Side-chain replacements in a minibinder against Natterin-3

The target was hymenopteran Natterin-3, possibly a single domain of it: MPGYKWVRYTGARYWMPGMITVGRDEDGAQLVVARARHHGDMLPAKGKPEHGVAYVAYGGAEVMKHDFEILMPAEFHWIPSRNGQVPPGAIEGGRTNSGETLFIGRTYHHGTPVIGKIHPSHGNLYIAYNGQEIPYREYEVLVQH

The starting binder had 79 residues: QTIKEAFEEFKEEQEEFAKKYEEELREDGASEEQLKRLRRVFKRMLLVNLEFYMKNKKGFNEEQLKEAMKLGEEYLASQ

Folding the sequences together gives this model.
Amino acid sequence: MPGYKWVRYTGARYWMPGMITVGRDEDGAQLVVARARHHGDMLPAKGKPEHGVAYVAYGGAEVMKHDFEILMPAEFHWIPSRNGQVPPGAIEGGRTNSGETLFIGRTYHHGTPVIGKIHPSHGNLYIAYNGQEIPYREYEVLVQH
Amino acid sequence: QTIKEAFEEFKEEQEEFAKKYEEELREDGASEEQLKRLRRVFKRMLLVNLEFYMKNKKGFNEEQLKEAMKLGEEYLASQ
Repeated sequence: MPGYKWVRYTGARYWMPGMITVGRDEDGAQLVVARARHHGDMLPAKGKPEHGVAYVAYGGAEVMKHDFEILMPAEFHWIPSRNGQVPPGAIEGGRTNSGETLFIGRTYHHGTPVIGKIHPSHGNLYIAYNGQEIPYREYEVLVQH
Repeated sequence: QTIKEAFEEFKEEQEEFAKKYEEELREDGASEEQLKRLRRVFKRMLLVNLEFYMKNKKGFNEEQLKEAMKLGEEYLASQ
């Protein structure tokens, strides 16, 4: 049984108790771990609750989502990994419409932390950045002890 | 609303949320060790949550935020 929950984001003006921030975006906005549905997939997302949006990487592009969920607090850790691999305890952040589990990853892109989807069969973390979907072979994986 | 009053409201909201979330997790089978770890997470995140609350829910300016963050730091030191 997981010791954490996902909660729907319900308003741009609302403070959400217990949010977990993972750093700041280039514009200074707080980033949180999120997920959002897109074309039948559930995708790990870069959440920006101060702006009421989350971003997913999909189909070569960065896609803005207004309907998303935020990961609620628990004892999480970021563990280095590569080539689509995920360690024991990796958080299931989503699923493709074909049934493949997607995991939550982080990398630093131009010095800024970026949350994305780890796609094991592709061997990549994918991040949404500046309109683009960008792959990384090396990344950190969100795990729960 | 004064900064002190807003800080007291923030603490109350955080405490109510923490109680409710811990109860939900316990009902779902979370262990006492997991809940103990969660309480440490809440403490670790207090100042970030306070900043978000004062900036986005209360709309305080930069000077007011500095004062609010000082209250938060004093509160944590007393814990």

The site consisted mostly of loops. Target Trp15, Pro17 to Ile20, Met72 and Pro73 offered a largely nonpolar surface to the binder's first two helices, while target Lys5, Arg24, Glu50 and Glu75 supplied charged partners. Every structure here, and every gain, loss or lack of change, was computed rather than measured. Each mutant was built on and compared with the reference, meaning the best design up to that point.

1. Carrying Gln34→Phe, the modelled complex appeared far less stable than the reference. Binder Gln34, in helix 2, had only grazed target Gly3, yet the mutant could not be placed reliably on the target. So slight a contact did not explain the loss.

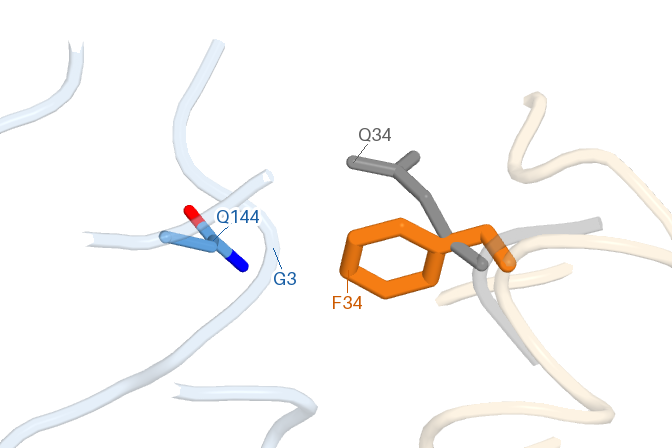
Gln34→Phe overlaid on the reference pose near target Gly3 and Gln144, with the old side chain gray, the new one orange and target residues blue. In every panel, a dashed line is a polar contact in that particular model; the description keeps to bonds found in a majority of the models.

2. When it came to Phe17→Leu, predicted binding got much worse. The binder's ring had reached from helix 1 to lie against target Pro17, Gly18 and Met72, and with leucine no dependable pose emerged. That patch probably needed a broad, flat face as well as hydrophobicity.

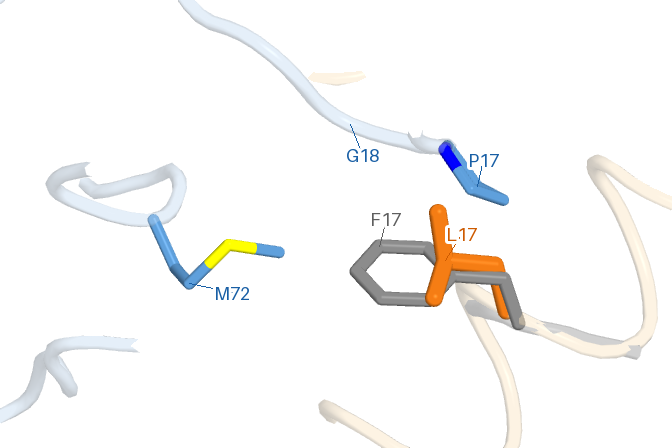
Phe17→Leu overlaid on the reference pose beside target Pro17, Gly18 and Met72.

3. With Asn49→Tyr, computed binding suffered badly. Binder Asn49, in helix 2, had lightly touched target Trp15, Gly18 and Met19. The mutant's placement was uncertain, perhaps because a phenol ring could not fit so close to this loop.

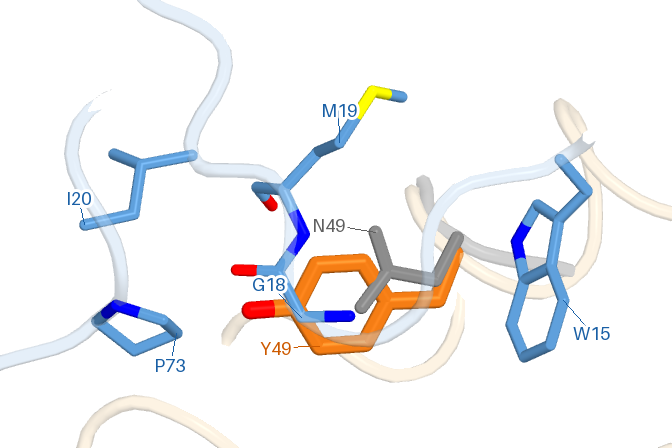
Asn49→Tyr overlaid on the reference pose near target Trp15, Gly18 and Met19.

4. Phe10→Leu in the binder was expected to lower affinity. Leucine still rested on target Trp15, as the phenylalanine had, but binder Phe17 lost its contact with target Gly18. An aromatic partner for the indole may have seated helix 1 better.

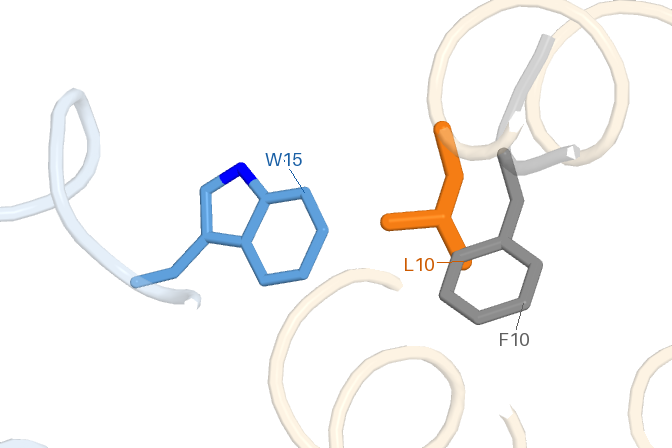
Phe10→Leu beside target Trp15.

5. The modelled interface after Gln14→Tyr was plausibly more stable, and this mutant became the reference. The glutamine had brushed target Trp15, Pro17 and Gly18, and the tyrosine only brushed Trp15 and Gly18. However, binder Asn49 gained a hydrogen bond to the backbone of target Gly18, so the ring may have helped indirectly by settling the helices against the loop.

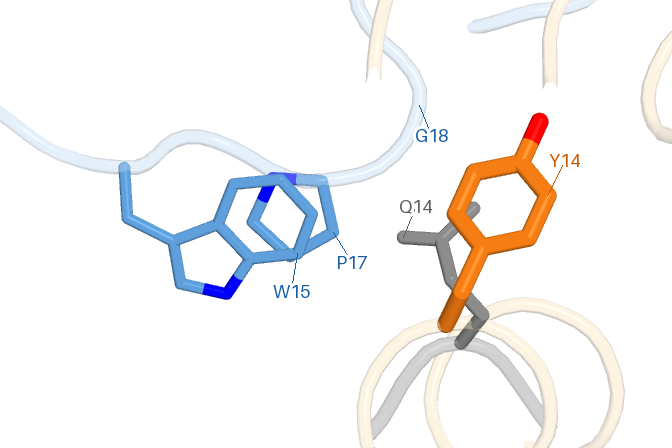
Gln14→Tyr beside target Trp15, Pro17 and Gly18.

6. With Val41→Asn, the predicted complex looked much less stable than the reference. Binder Val41 had sat against target Ala74 and Glu75, and the mutant found no convincing pose. A polar amide probably paid a desolvation cost there that valine avoided.

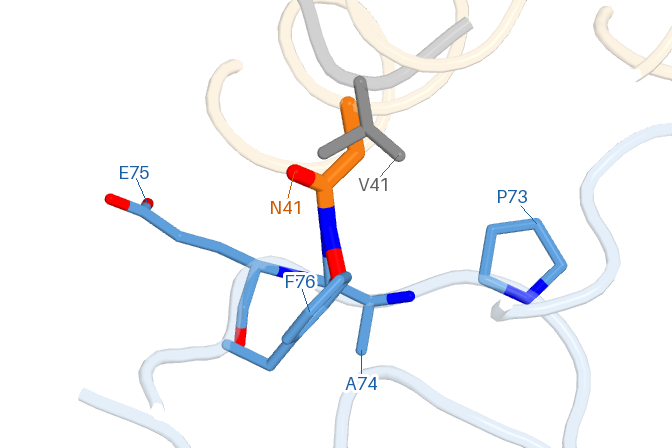
Val41→Asn near target Pro73, Ala74 and Glu75.

7. As for Phe10→Pro, modelled binding got far worse. The replacement removed the ring that lay on target Trp15, and the binder's position became uncertain. Proline lacks a backbone NH and probably disturbed helix 1 too, which would explain why it cost more than leucine.

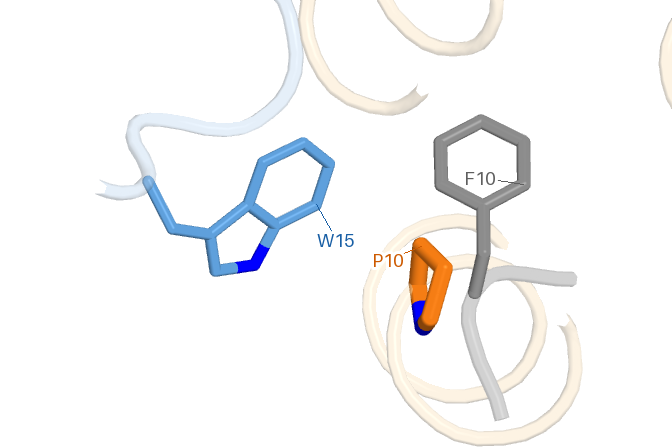
Phe10→Pro overlaid on the reference pose beside target Trp15.

8. On combining Asp28→Glu, Phe52→Val and Lys57→Phe, predicted binding suffered severely. Binder Glu28 kept the salt bridge to target Lys5. Binder Val52 still reached target Trp15, Met19 and Gln30 but lost Tyr14, Pro49 and Glu50. Binder residue 57 traded a backbone hydrogen bond with target Tyr14 and packing on Trp15 for contact with Arg13. Either set of losses could have mattered, but neither was isolated.

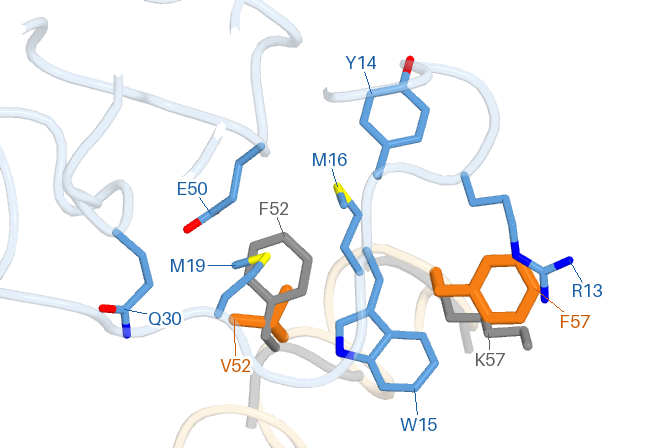
Phe52→Val and Lys57→Phe among target Arg13, Tyr14, Trp15, Met19 and Glu50.

9. Ala6→Leu, Phe17→Tyr and Tyr21→Phe together were expected to lower affinity sharply, and gave no trustworthy pose. Binder Ala6 had made no lasting contact. The other replacements added a hydroxyl where the binder met target Pro17, Gly18 and Met72, and removed one that had bonded to the backbone of target Lys5 and Pro73. Either could have been costly.

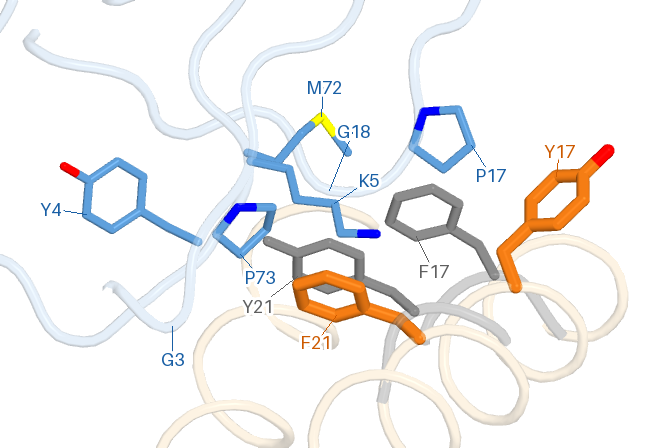
Tyr21→Phe and Phe17→Tyr overlaid on the reference pose near target Lys5, Pro17, Met72 and Pro73.

10. After Gln34→Phe, Arg44→Ala and Lys55→Ala, the computed interface was plausibly far less stable, with no well-defined pose. The alanines removed the binder's salt bridges to target Glu75 and Glu50. Since Gln34→Phe alone had already been very damaging, the result said little about those bridges.

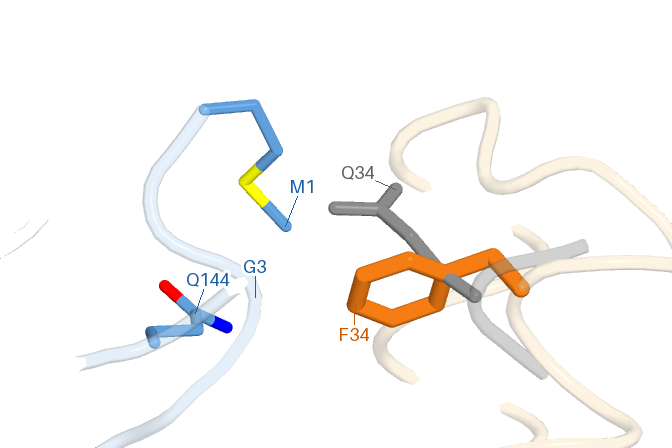
Gln34→Phe overlaid on the reference pose near target Met1, Gly3 and Gln144.

11. Carrying Val48→Asp, the modelled complex appeared more stable, and this mutant took over as the reference. Binder Asp48 kept valine's contact with target Thr21 and added a salt bridge to target Arg24 and a backbone-mediated hydrogen bond with target Gln30. Matching this polar patch apparently outweighed the loss of binder Tyr21's hydrogen bond to the target Lys5 backbone.

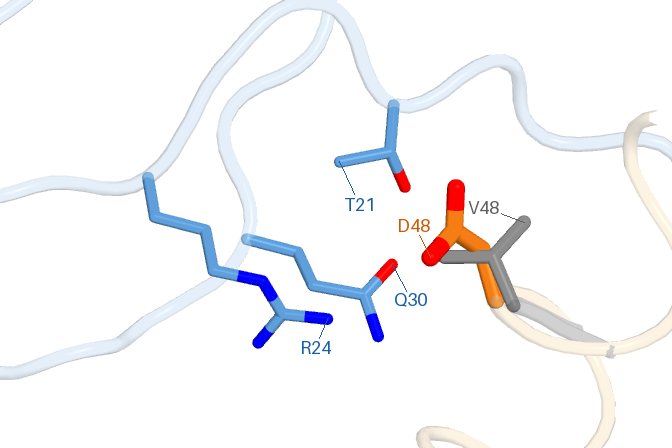
Val48→Asp beside target Thr21, Arg24 and Gln30.

12. When it came to Arg37→Lys, Arg40→Glu and Lys57→Tyr, predicted binding got much worse. Binder Lys37 touched target Glu75 without retaining arginine's salt bridge, and binder residue 40 had no steady partner before or after. Binder Tyr57 lay on target Trp15, whereas the lysine had skimmed target Arg13. Meanwhile Trp15 lost its packing with binder Tyr14 and its hydrogen bond with binder Asn49. Poorer charge pairing and crowding at the indole were both possible causes.

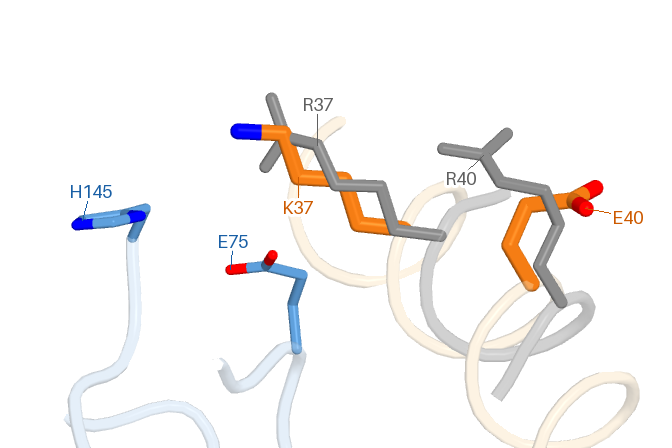
Arg37→Lys and Arg40→Glu near target Glu75 and His145.

13. With Asn56→Val, computed binding was essentially unaffected, and the reference stood. Binder residue 56 stayed against target Arg13 but left target Glu50. Elsewhere, binder Tyr21 regained its bond to the target Lys5 backbone while binder Asn49 lost packing on target Trp15, changes that may have cancelled.

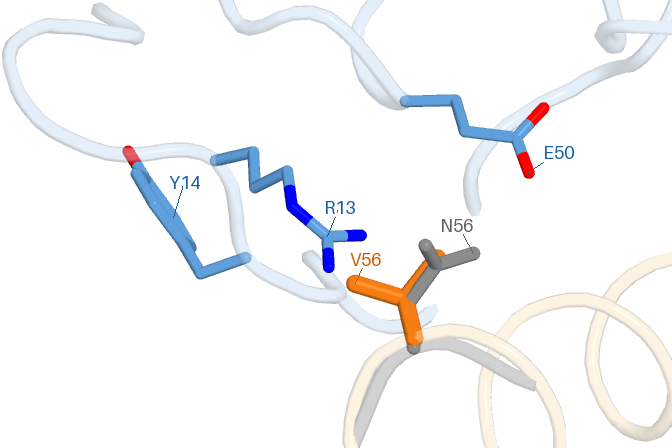
Asn56→Val beside target Arg13, Tyr14 and Glu50.

14. Asp28→Glu, Asn56→Val and Lys57→Tyr were expected to reduce affinity greatly. Binder Glu28 still paired with target Lys5, and binder Val56 added a backbone hydrogen bond with target Arg13. As in mutant 12, though, binder Tyr57 settled on target Trp15, binder Asn49 lost its hydrogen bond to that residue, and binder Val41 left target Ala74. The repetition cast suspicion on Tyr57, although it was never tested alone.

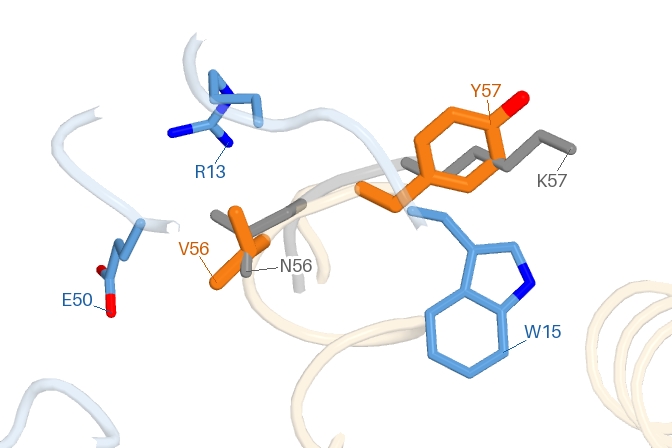
Asn56→Val and Lys57→Tyr near target Arg13, Trp15 and Glu50.

15. The predicted interface after Arg44→Glu was about as stable as before, and the replacement was not kept. Binder Arg44 by then only grazed target Glu75, and the glutamate had no steady partner. A new salt bridge from binder Arg40 to that target residue may have compensated, while contacts around target Trp15 were reshuffled.

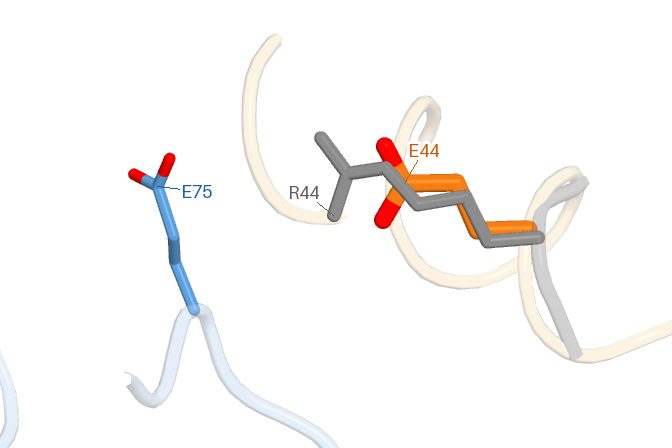
Arg44→Glu near target Glu75.

16. Carrying Asp28→Glu, Met45→Ser and Asn56→Val, the modelled complex appeared more stable, and all three were kept. Binder Met45 had pressed on target Gly18, Ile20 and Pro73, whereas serine just reached target Met19 and Ile20. Binder Glu28 held target Lys5, and binder Val56 lay against target Arg13 and Tyr14. Binder Glu24 gained contact with target Lys5 and binder Arg40 bridged to target Glu75, although binder Tyr21 lost its bond to the target Pro73 backbone. Mutant 14 shared two of these replacements, so the contrast lay in adding Ser45, retaining Lys57, or both. The contacts did not show why serine would help.

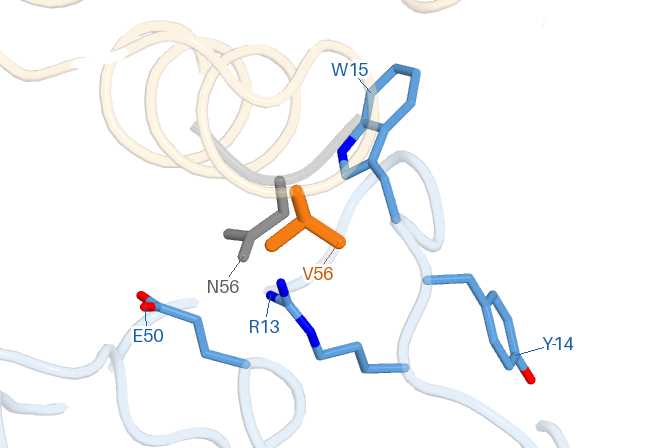
Asn56→Val among target Arg13, Tyr14, Trp15 and Glu50.

Mutant 16 was the best design overall, with a confidently modelled interface and far better predicted binding than the start. It carried Gln14→Tyr, Asp28→Glu, Met45→Ser, Val48→Asp and Asn56→Val: QTIKEAFEEFKEEYEEFAKKYEEELREEGASEEQLKRLRRVFKRSLLDNLEFYMKVKKGFNEEQLKEAMKLGEEYLASQ

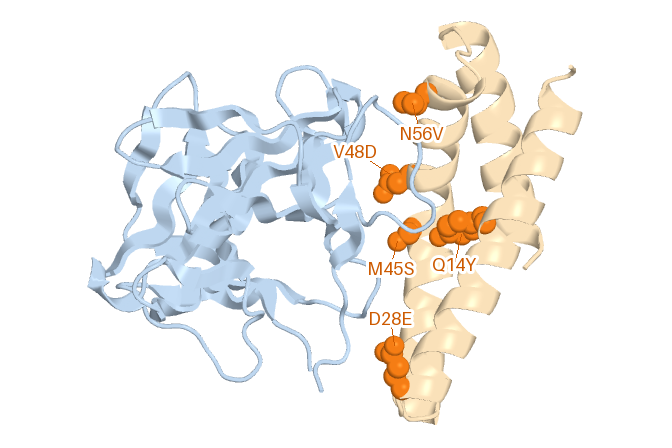
The final complex, with the target pale blue, the binder pale orange and side chains that differ from the start as orange spheres.

Taken together, the predictions favored a binder that surrounded target Trp15 with aromatic rings at positions 10, 14, 52 and 53, leaving room for binder Asn49 to hydrogen-bond to that tryptophan and to the backbone of target Gly18 and Met19. They favored binder Phe17 and Tyr21 over target Met72 and Pro73, with nonpolar support from binder Leu38, Val41 and Phe42. Around this core, the preferred design matched charges: acids at binder 24 and 28 for target Lys5, acids at 48 and 51 for target Arg24, arginines at 37 and 40 for target Glu75, and lysine at 55 for target Glu50. Binder positions 44 and 56 tolerated change, and 45 did not need to be large. The predictions argued against bulky rings at binder 34 or 49, leucine at 10 or 17, proline at 10 and a polar amide at 41. Less certainly, since they appeared only in combinations, a small side chain at 52 and an aromatic one at 57 were also disfavored.